# Mutating a nanobody against a two-component system response regulator

The target is a two-component system response regulator from the Bacteroidota/Chlorobiota group, possibly a single domain of it.

Target sequence: MKPGSRILIVDDNDDFRFMLATALQNHGYLVTEAADGEEALTKLKTTNNDMAIVDLDMPKLNGLALSKKVKDAAPDFPIIMVTGYAQFYSAAEILSVGVDAFLQKPVPMEKLLDVINRM

Starting nanobody, numbered sequentially along the chain: QVQLQESGGGLVQAGGSLRLSCAASGTIIIIIRMGWYRQAPGKERELVASISISGTTYYADSVKGRFTISRDNAKNTVYLQMNSLKPEDTAVYYCAVKGYTGGDIDIAHQYWGQGTQVTVSS

In silico complex, binder last:
Amino acid sequence: MKPGSRILIVDDNDDFRFMLATALQNHGYLVTEAADGEEALTKLKTTNNDMAIVDLDMPKLNGLALSKKVKDAAPDFPIIMVTGYAQFYSAAEILSVGVDAFLQKPVPMEKLLDVINRM
Amino acid sequence: QVQLQESGGGLVQAGGSLRLSCAASGTIIIIIRMGWYRQAPGKERELVASISISGTTYYADSVKGRFTISRDNAKNTVYLQMNSLKPEDTAVYYCAVKGYTGGDIDIAHQYWGQGTQVTVSS
């Protein structure tokens, strides 16, 4: 993803989401924010996004369910999954969704930017 | 490295059928999606069909009802059955495989075949 691309951030933690949005904006990305999976689906329908960063641990529609819905409809849409609770998810379940990257929080911004640039 | 061996292209009359196949081998730990892209001269490469590890299929609108994607997990092979072919289906068809490899399990990588020509004469 080049600077100027639009990244959807889906995370229910307001402070983390704000910090991440600010950091991505400082690196030249446009940012769309959603606090849960249902809001994310709405934003994907109403705003052009080039990729998403999806937290797995969210109320309502969790990050796996969201990512599967998106990947089934648009296999080429890049998704980076992040979680602070990797021990609650099987690797096979996560990989079978077909996401483009899976990262454990805390994700160093340097690492996250490298992954974004490979997409 | 990942190696993709494509076969099944060729010349066919409009209304005819072809079956493409692509076998994947190499250092992939898990294949999460296999599919076919095509590129006609002067056009961008487009996704034609894909199949996920769970068996969920995707088709471009232009091929729905005419093309069928399937996979043989034992052979790591994906197939594209192309029926009712039209001249506008003429393109180079590329096998694509997305998966996690032993060297980098945080990021899935997409690998491409060399392409096979499909020509549909009117």

All structures and effects on binding described here are computed predictions, not laboratory measurements.

## Candidate 1: I30L and I32V

The CDR1 pair I30L and I32V is computed to be unfavorable, so the starting design remains the parent sequence. In the parent, both isoleucines lie against the target's Leu95, and Ile32 also meets its Gly98. The model cannot place the mutant reliably. Since both replacements are still hydrophobic, side-chain shape may matter at one or both positions.

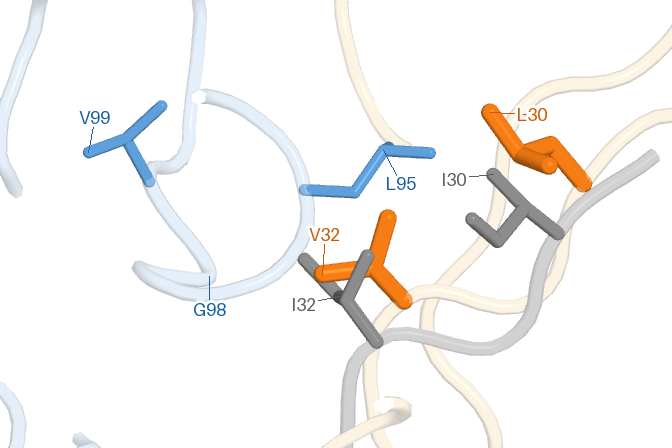
I32V and I30L beside target Leu95, Gly98 and Val99, with old side chains in gray, new ones in orange and target residues in blue. The close-ups each come from a single predicted structure, whose polar contacts are dashed; the description keeps to bonds found in a majority of the models.

## Candidate 2: R33V, Y58H and Y100F

With R33V, Y58H and Y100F, the nanobody is far less likely to bind, by the model. The parent's Arg33 in CDR1 and Tyr58 in CDR2 both rest on target Pro75. Tyr100, in CDR3, contacts target Leu95 and hydrogen-bonds to the backbone of target Val99. Phenylalanine has no hydroxyl to offer, but with three mutations and no dependable complex, I cannot assign the loss to any one.

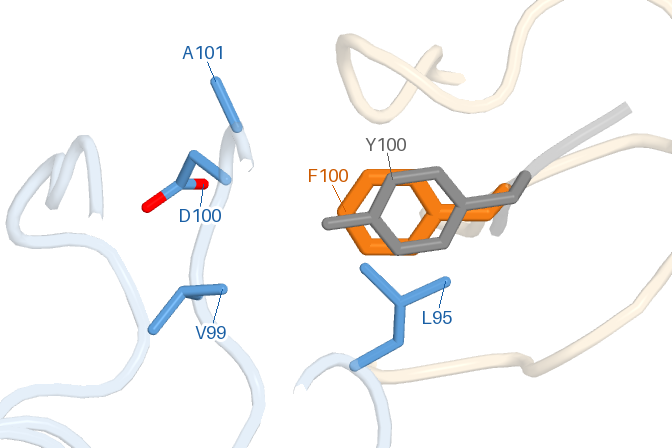
Y100F with target Leu95, Val99, Asp100 and Ala101.

## Candidate 3: Y58T, K98L and I107T

Y58T, K98L and I107T together are strongly disfavored by the calculation. In CDR3, Lys98 sits close to the like charge of target Lys71, yet also forms a salt bridge with target Asp100; leucine would give up the attraction along with the repulsion. The threonines offer less nonpolar surface where Tyr58 covers target Pro75 and Ile107 meets target Val115 and Arg118. These are inferences from the parent, as the mutant's placement is uncertain.

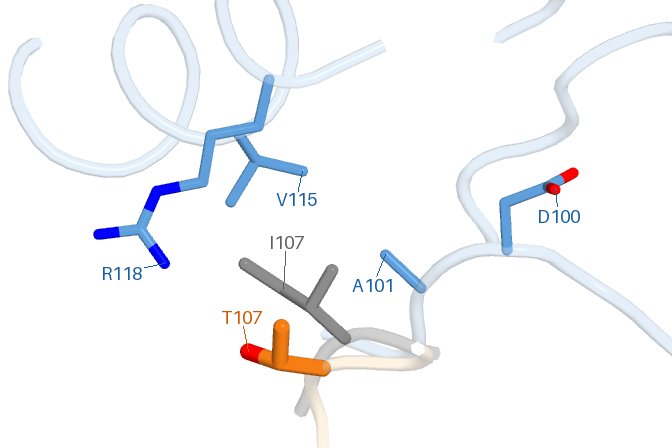
I107T, with the variant laid onto the parent's pose, near target Ala101, Val115 and Arg118.

## Candidate 4: S54D, K98R and Y100D

The combination of S54D, K98R and Y100D is computed to be unfavorable, and no well-defined complex emerges. The parent's Ser54, in CDR2, only grazes target Lys68, and arginine preserves the charge at binder position 98. Y100D is chemically the most drastic mutation, replacing a ring against target Leu95 with a carboxylate that would be costly to bury, though its effect is not isolated here.

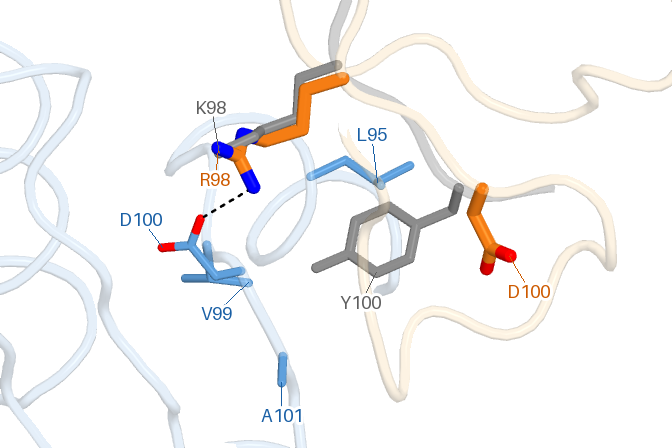
Y100D and K98R near target Leu95, Val99 and Asp100.

## Candidate 5: R33Q and S54N

R33Q with S54N leaves the design much less likely to bind, by the model. Glutamine shortens and neutralizes the side chain lying against target Pro75, while asparagine replaces a serine with only a marginal contact to target Lys68. That makes the loss of Arg33 my first suspect, although there is no trustworthy mutant structure to check.

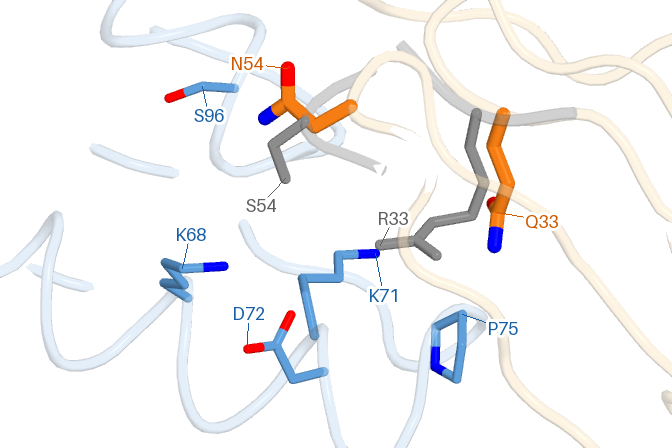
R33Q and S54N with target Lys68, Asp72, Pro75 and Ser96.

## Candidate 6: R33Y, T56I and Y58N

The set R33Y, T56I and Y58N is heavily disfavored by the calculation. All three positions face one patch in the parent: Thr56 of CDR2 touches target Asp72, while Arg33 and Tyr58 meet target Pro75. The model finds no convincing arrangement for the mutant. A new ring at binder position 33 apparently cannot make up for what this combination removes.

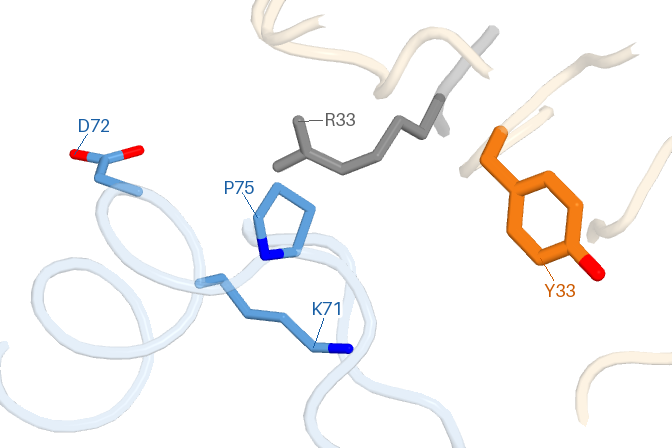
R33Y beside target Lys71, Asp72 and Pro75.

## Candidate 7: S50F and A108K

S50F plus A108K is computed to be very unfavorable. Ser50 in CDR2 just brushes target Pro75, while Ala108 in CDR3 sits against target Asp100 and shares a main-chain hydrogen bond with it. Both mutations put a large side chain in place of a small one, so crowding is plausible, but the predicted complex is too uncertain to show it.

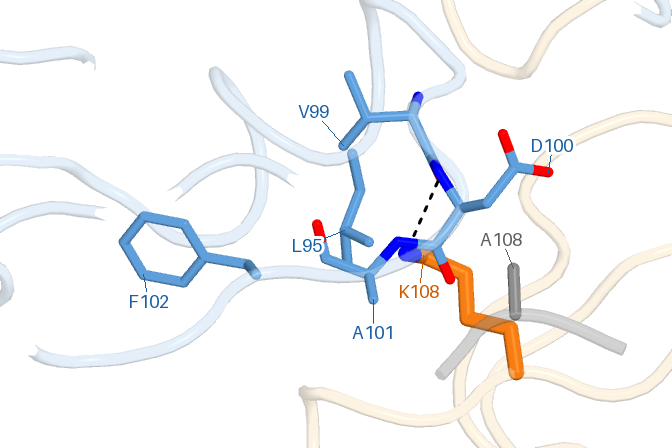
A108K near target Val99, Asp100, Ala101 and Phe102.

## Candidate 8: Y100I and D104G

Carrying Y100I and D104G, the nanobody is far less likely to bind, by the model, and cannot be positioned with confidence. Isoleucine cannot reproduce the tyrosine's side-chain hydrogen bond to target Val99. Glycine removes the salt bridge from Asp104 to target Arg118 and may also loosen CDR3. Either loss could contribute.

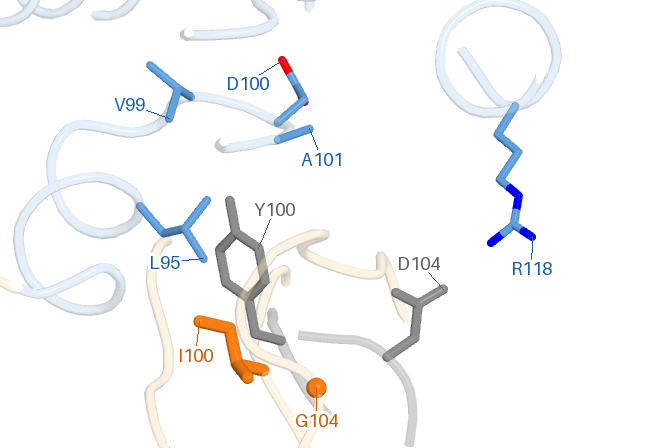
Y100I and D104G with target Leu95, Val99 and Arg118.

## Candidate 9: R33M and D106V

R33M and D106V are disfavored by the calculation, and the starting design is still the parent. Met33 makes no lasting contact where arginine met target Pro75. In CDR3, Val106 keeps the main-chain hydrogen bond to target Phe102, but loses the aspartate's contact with target Leu103 and salt bridge to target Lys111. The effects spread: binder Ile32 leaves target Leu95, and binder Asp104 no longer pairs with target Arg118.

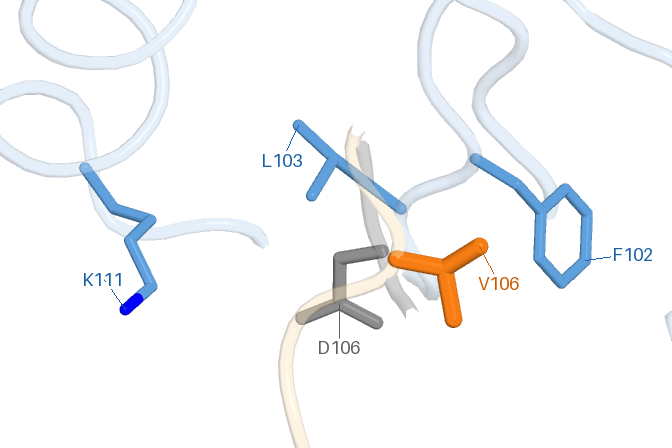
D106V beside target Phe102, Leu103 and Lys111.

## Candidate 10: D106Y and I107M

The adjacent CDR3 mutations D106Y and I107M are computed to be favorable, and both enter the parent sequence. Tyr106 retains the backbone bond to target Phe102 and the contact with target Leu103, giving up the salt bridge to target Lys111. Where Ile107 met the target's Val115 and Arg118, Met107 reaches its Ala101, Arg118 and Met119. The flexible methionine may fit better between strand and helix, though the two mutations cannot be separated. In this pairing, the charge at binder position 106 looks dispensable.

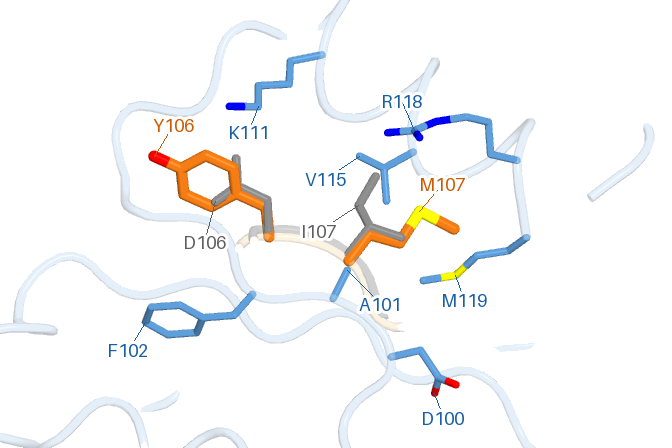
D106Y and I107M among target Ala101, Phe102, Lys111, Val115, Arg118 and Met119.

## Candidate 11: R33N and T56S

On the new parent, R33N and T56S are strongly disfavored by the calculation. Binder position 56 has only glancing contacts with target Lys68 and Asp72, whether it is threonine or serine. The visible difference is at Asn33, which scarcely reaches target Pro75. I infer that the arginine's length, and perhaps its charge, is useful here.

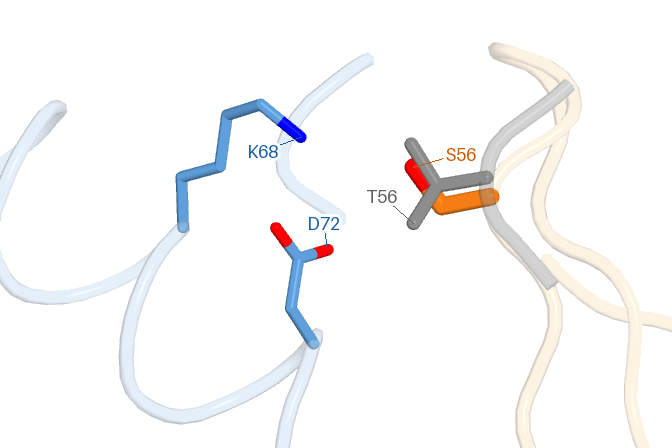
T56S near target Lys68 and Asp72.

## Candidate 12: T56G and Y58K

T56G and Y58K make the design much less likely to bind, by the model. The Tyr58 ring lies against target Ala73 and Pro75, whereas lysine only skims target Pro75 and Asp76; Gly56 remains marginal. The nanobody also shifts, separating framework Tyr37 from its hydrogen-bond partner, target Asp76, and framework Leu47 from target Pro75. This suggests that CDR2 helps seat the framework on that target loop.

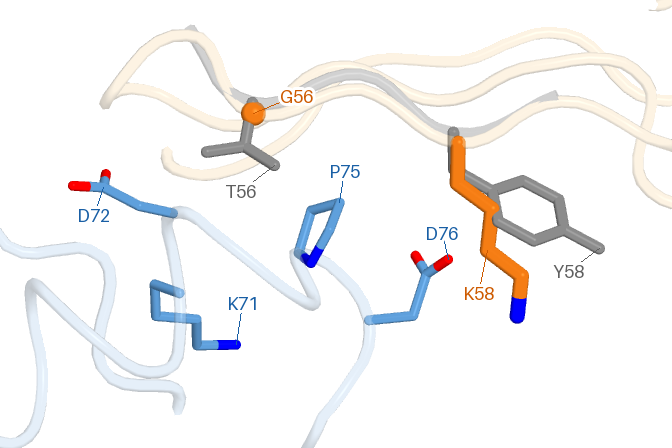
Y58K and T56G near target Asp72, Pro75 and Asp76, with the parent laid onto the new pose.

## Candidate 13: R33T and M107S

R33T combined with M107S is computed to be highly unfavorable. Two long side chains become short and polar, one facing target Pro75 and the other target Ala101, Arg118 and Met119. The model settles on no reliable binding mode, perhaps because two separate patches lose their packing at once.

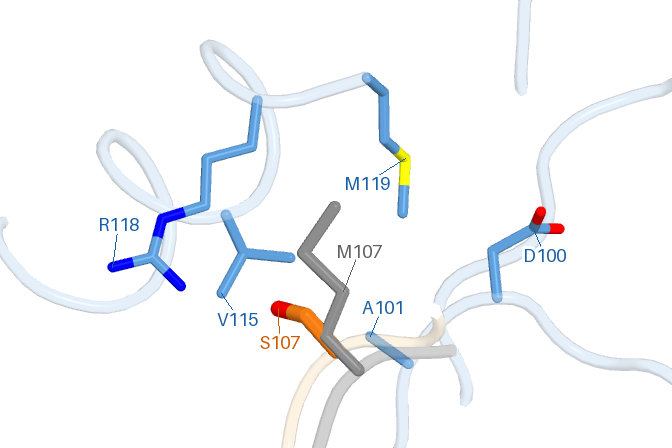
M107S with target Ala101, Val115, Arg118 and Met119.

## Candidate 14: I30S, I105P and H109T

I30S, I105P and H109T are favored by the calculation, and all three are carried forward. In CDR3, Pro105 settles against target Val115, where isoleucine had no consistent contact, and it may also stiffen the loop. Ser30 still touches target Leu95, and binder position 109 has no steady partner before or after. Binder Ile53 loses its contact with target Ser96. The proline is an appealing explanation, but it is not tested alone.

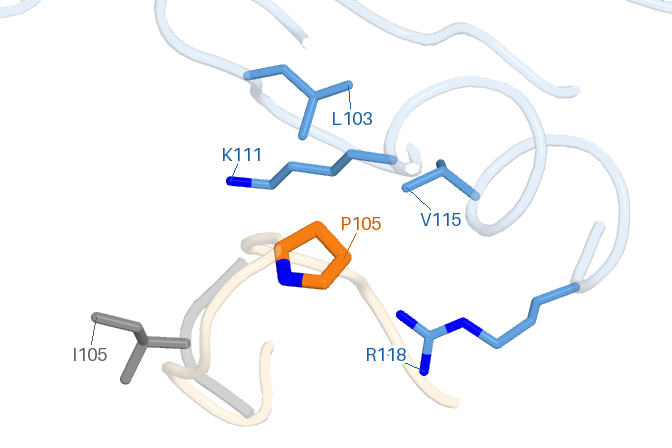
I105P near target Leu103, Lys111, Val115 and Arg118, with the parent laid onto the new pose.

## Candidate 15: R33P and Y100F

With R33P and Y100F, the design is far less likely to bind than its parent, by the model. Pro33 leaves target Pro75 and only brushes target Leu95 and Gly98. Phe100 stays against target Ile94 and Leu95 and touches target Val99, but loses the hydrogen bond to it. Binder Ile32 also comes off target Gly98. Binder Lys98 gains a hydrogen bond to that glycine's backbone and binder Ile53 regains target Ser96, apparently without compensating.

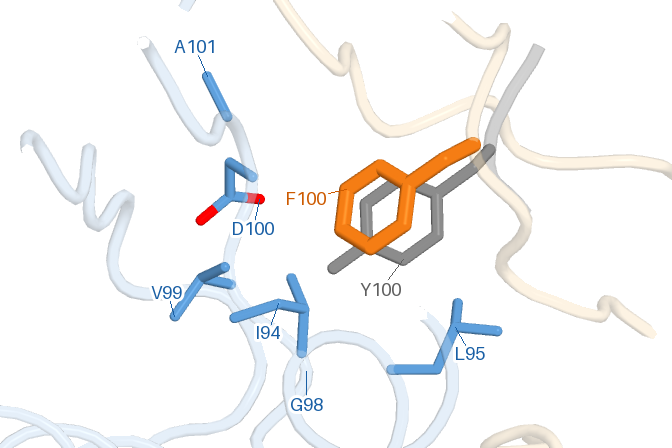
Y100F among target Ile94, Leu95, Gly98 and Val99.

## Candidate 16: S54T and Q110K

With S54T and Q110K, the design is more likely to bind, by the model, and becomes the parent sequence. Neither position has a persistent contact beforehand. Now Thr54 rests against target Ser96, and Lys110 in CDR3 forms a salt bridge with target Asp76. Binder Tyr100 adds a hydrogen bond to the backbone of target Ile94, while binder Ile32 loses target Leu95. The extra methyl group, the complementary charge or both could account for the gain.

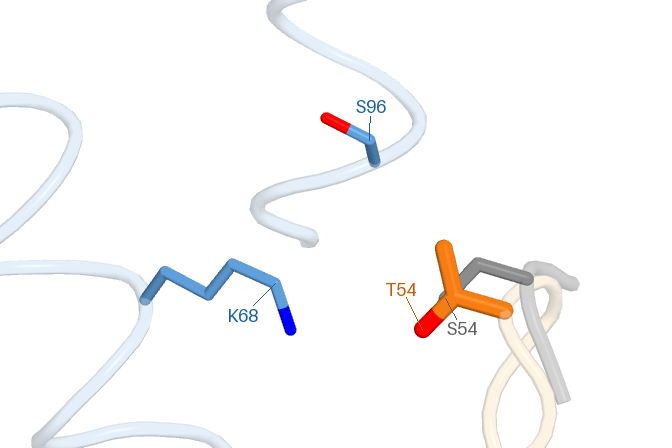
S54T beside target Lys68 and Ser96.

## Candidate 17: I32N, Y58K and Y100F

I32N, Y58K and Y100F are strongly disfavored by the calculation, despite several new polar contacts. Asn32 adds hydrogen bonds to the target backbone at Gly98 and Val99, binder Lys58 and Arg33 pair with target Asp76, and binder Asp104 pairs with target Arg118.

However, Phe100 lacks both of the tyrosine's hydrogen bonds, and the Tyr58 ring is gone from target Pro75. As in candidate 12, which shares Y58K, the nanobody moves and framework Tyr37 and Leu47 disengage. Added salt bridges seem a poor exchange for that seating.

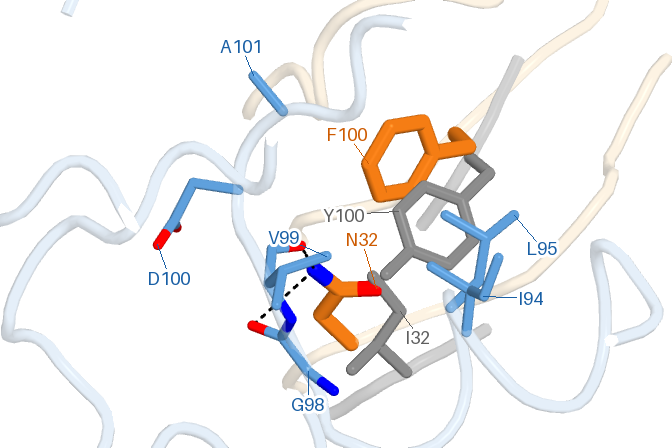
Y100F and I32N with target Ile94, Leu95, Gly98 and Val99.

## Candidate 18: R33T, G99A and Y100F

The trio R33T, G99A and Y100F is computed to be very unfavorable, and the parent stands. In this parent, Arg33 both touches target Pro75 and forms a salt bridge with target Asp72; threonine does neither. Phe100 keeps target Leu95 but loses the bonds to target Ile94 and Val99, while binder position 99 has no stable contact either way. Other contacts rearrange: binder Thr54 and Pro105 lose their partners, and binder Asp104 switches from target Lys111 to Arg118.

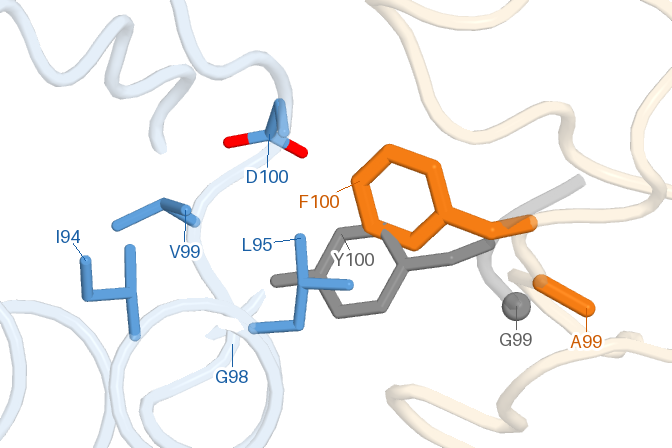
Y100F and G99A near target Ile94, Leu95, Val99 and Asp100.

## The final design

The best design is candidate 16, which carries I30S, S54T, I105P, D106Y, I107M, H109T and Q110K. By the model, it is far more likely to bind than the starting nanobody, and its interface is predicted with confidence.

Final sequence: QVQLQESGGGLVQAGGSLRLSCAASGTIISIIRMGWYRQAPGKERELVASISITGTTYYADSVKGRFTISRDNAKNTVYLQMNSLKPEDTAVYYCAVKGYTGGDPYMATKYWGQGTQVTVSS

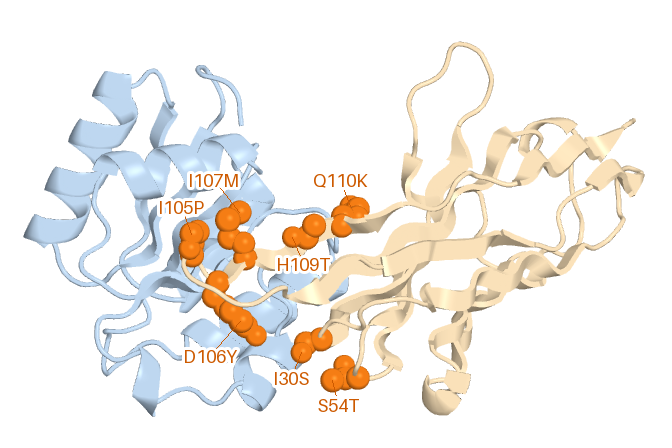
The whole final complex, with the target in pale blue, the binder in pale orange and side chains that differ from the start as orange spheres.

## What this target wants from a binder

Around target Asp72, Pro75 and Asp76, the predictions favor packing against the proline with positive charge nearby. The binder supplies a long, basic Arg33, an aromatic Tyr58, framework Tyr37 and Leu47, and Lys110 opposite Asp76.

Along target Ile94 to Val99, they favor a ring that can also donate a hydrogen bond, as binder Tyr100 does, with Ser30, Ile32 and Thr54 adding smaller contacts.

Along the target's Asp100 to Phe102, they favor main-chain pairing through binder Tyr106 and a small Ala108. Nonpolar Pro105 and Met107 cover the neighboring target helix around Val115, while binder Lys98 and Asp104 pair with target Asp100 and Lys111, respectively.

The predictions argue against replacing binder Arg33, Tyr58 or Tyr100, the last even with phenylalanine: every candidate that does so is disfavored. They also discourage short polar residues at binder position 107 and added bulk at 50 and 108 together. Because every candidate combines mutations, these preferences for individual positions remain inferences.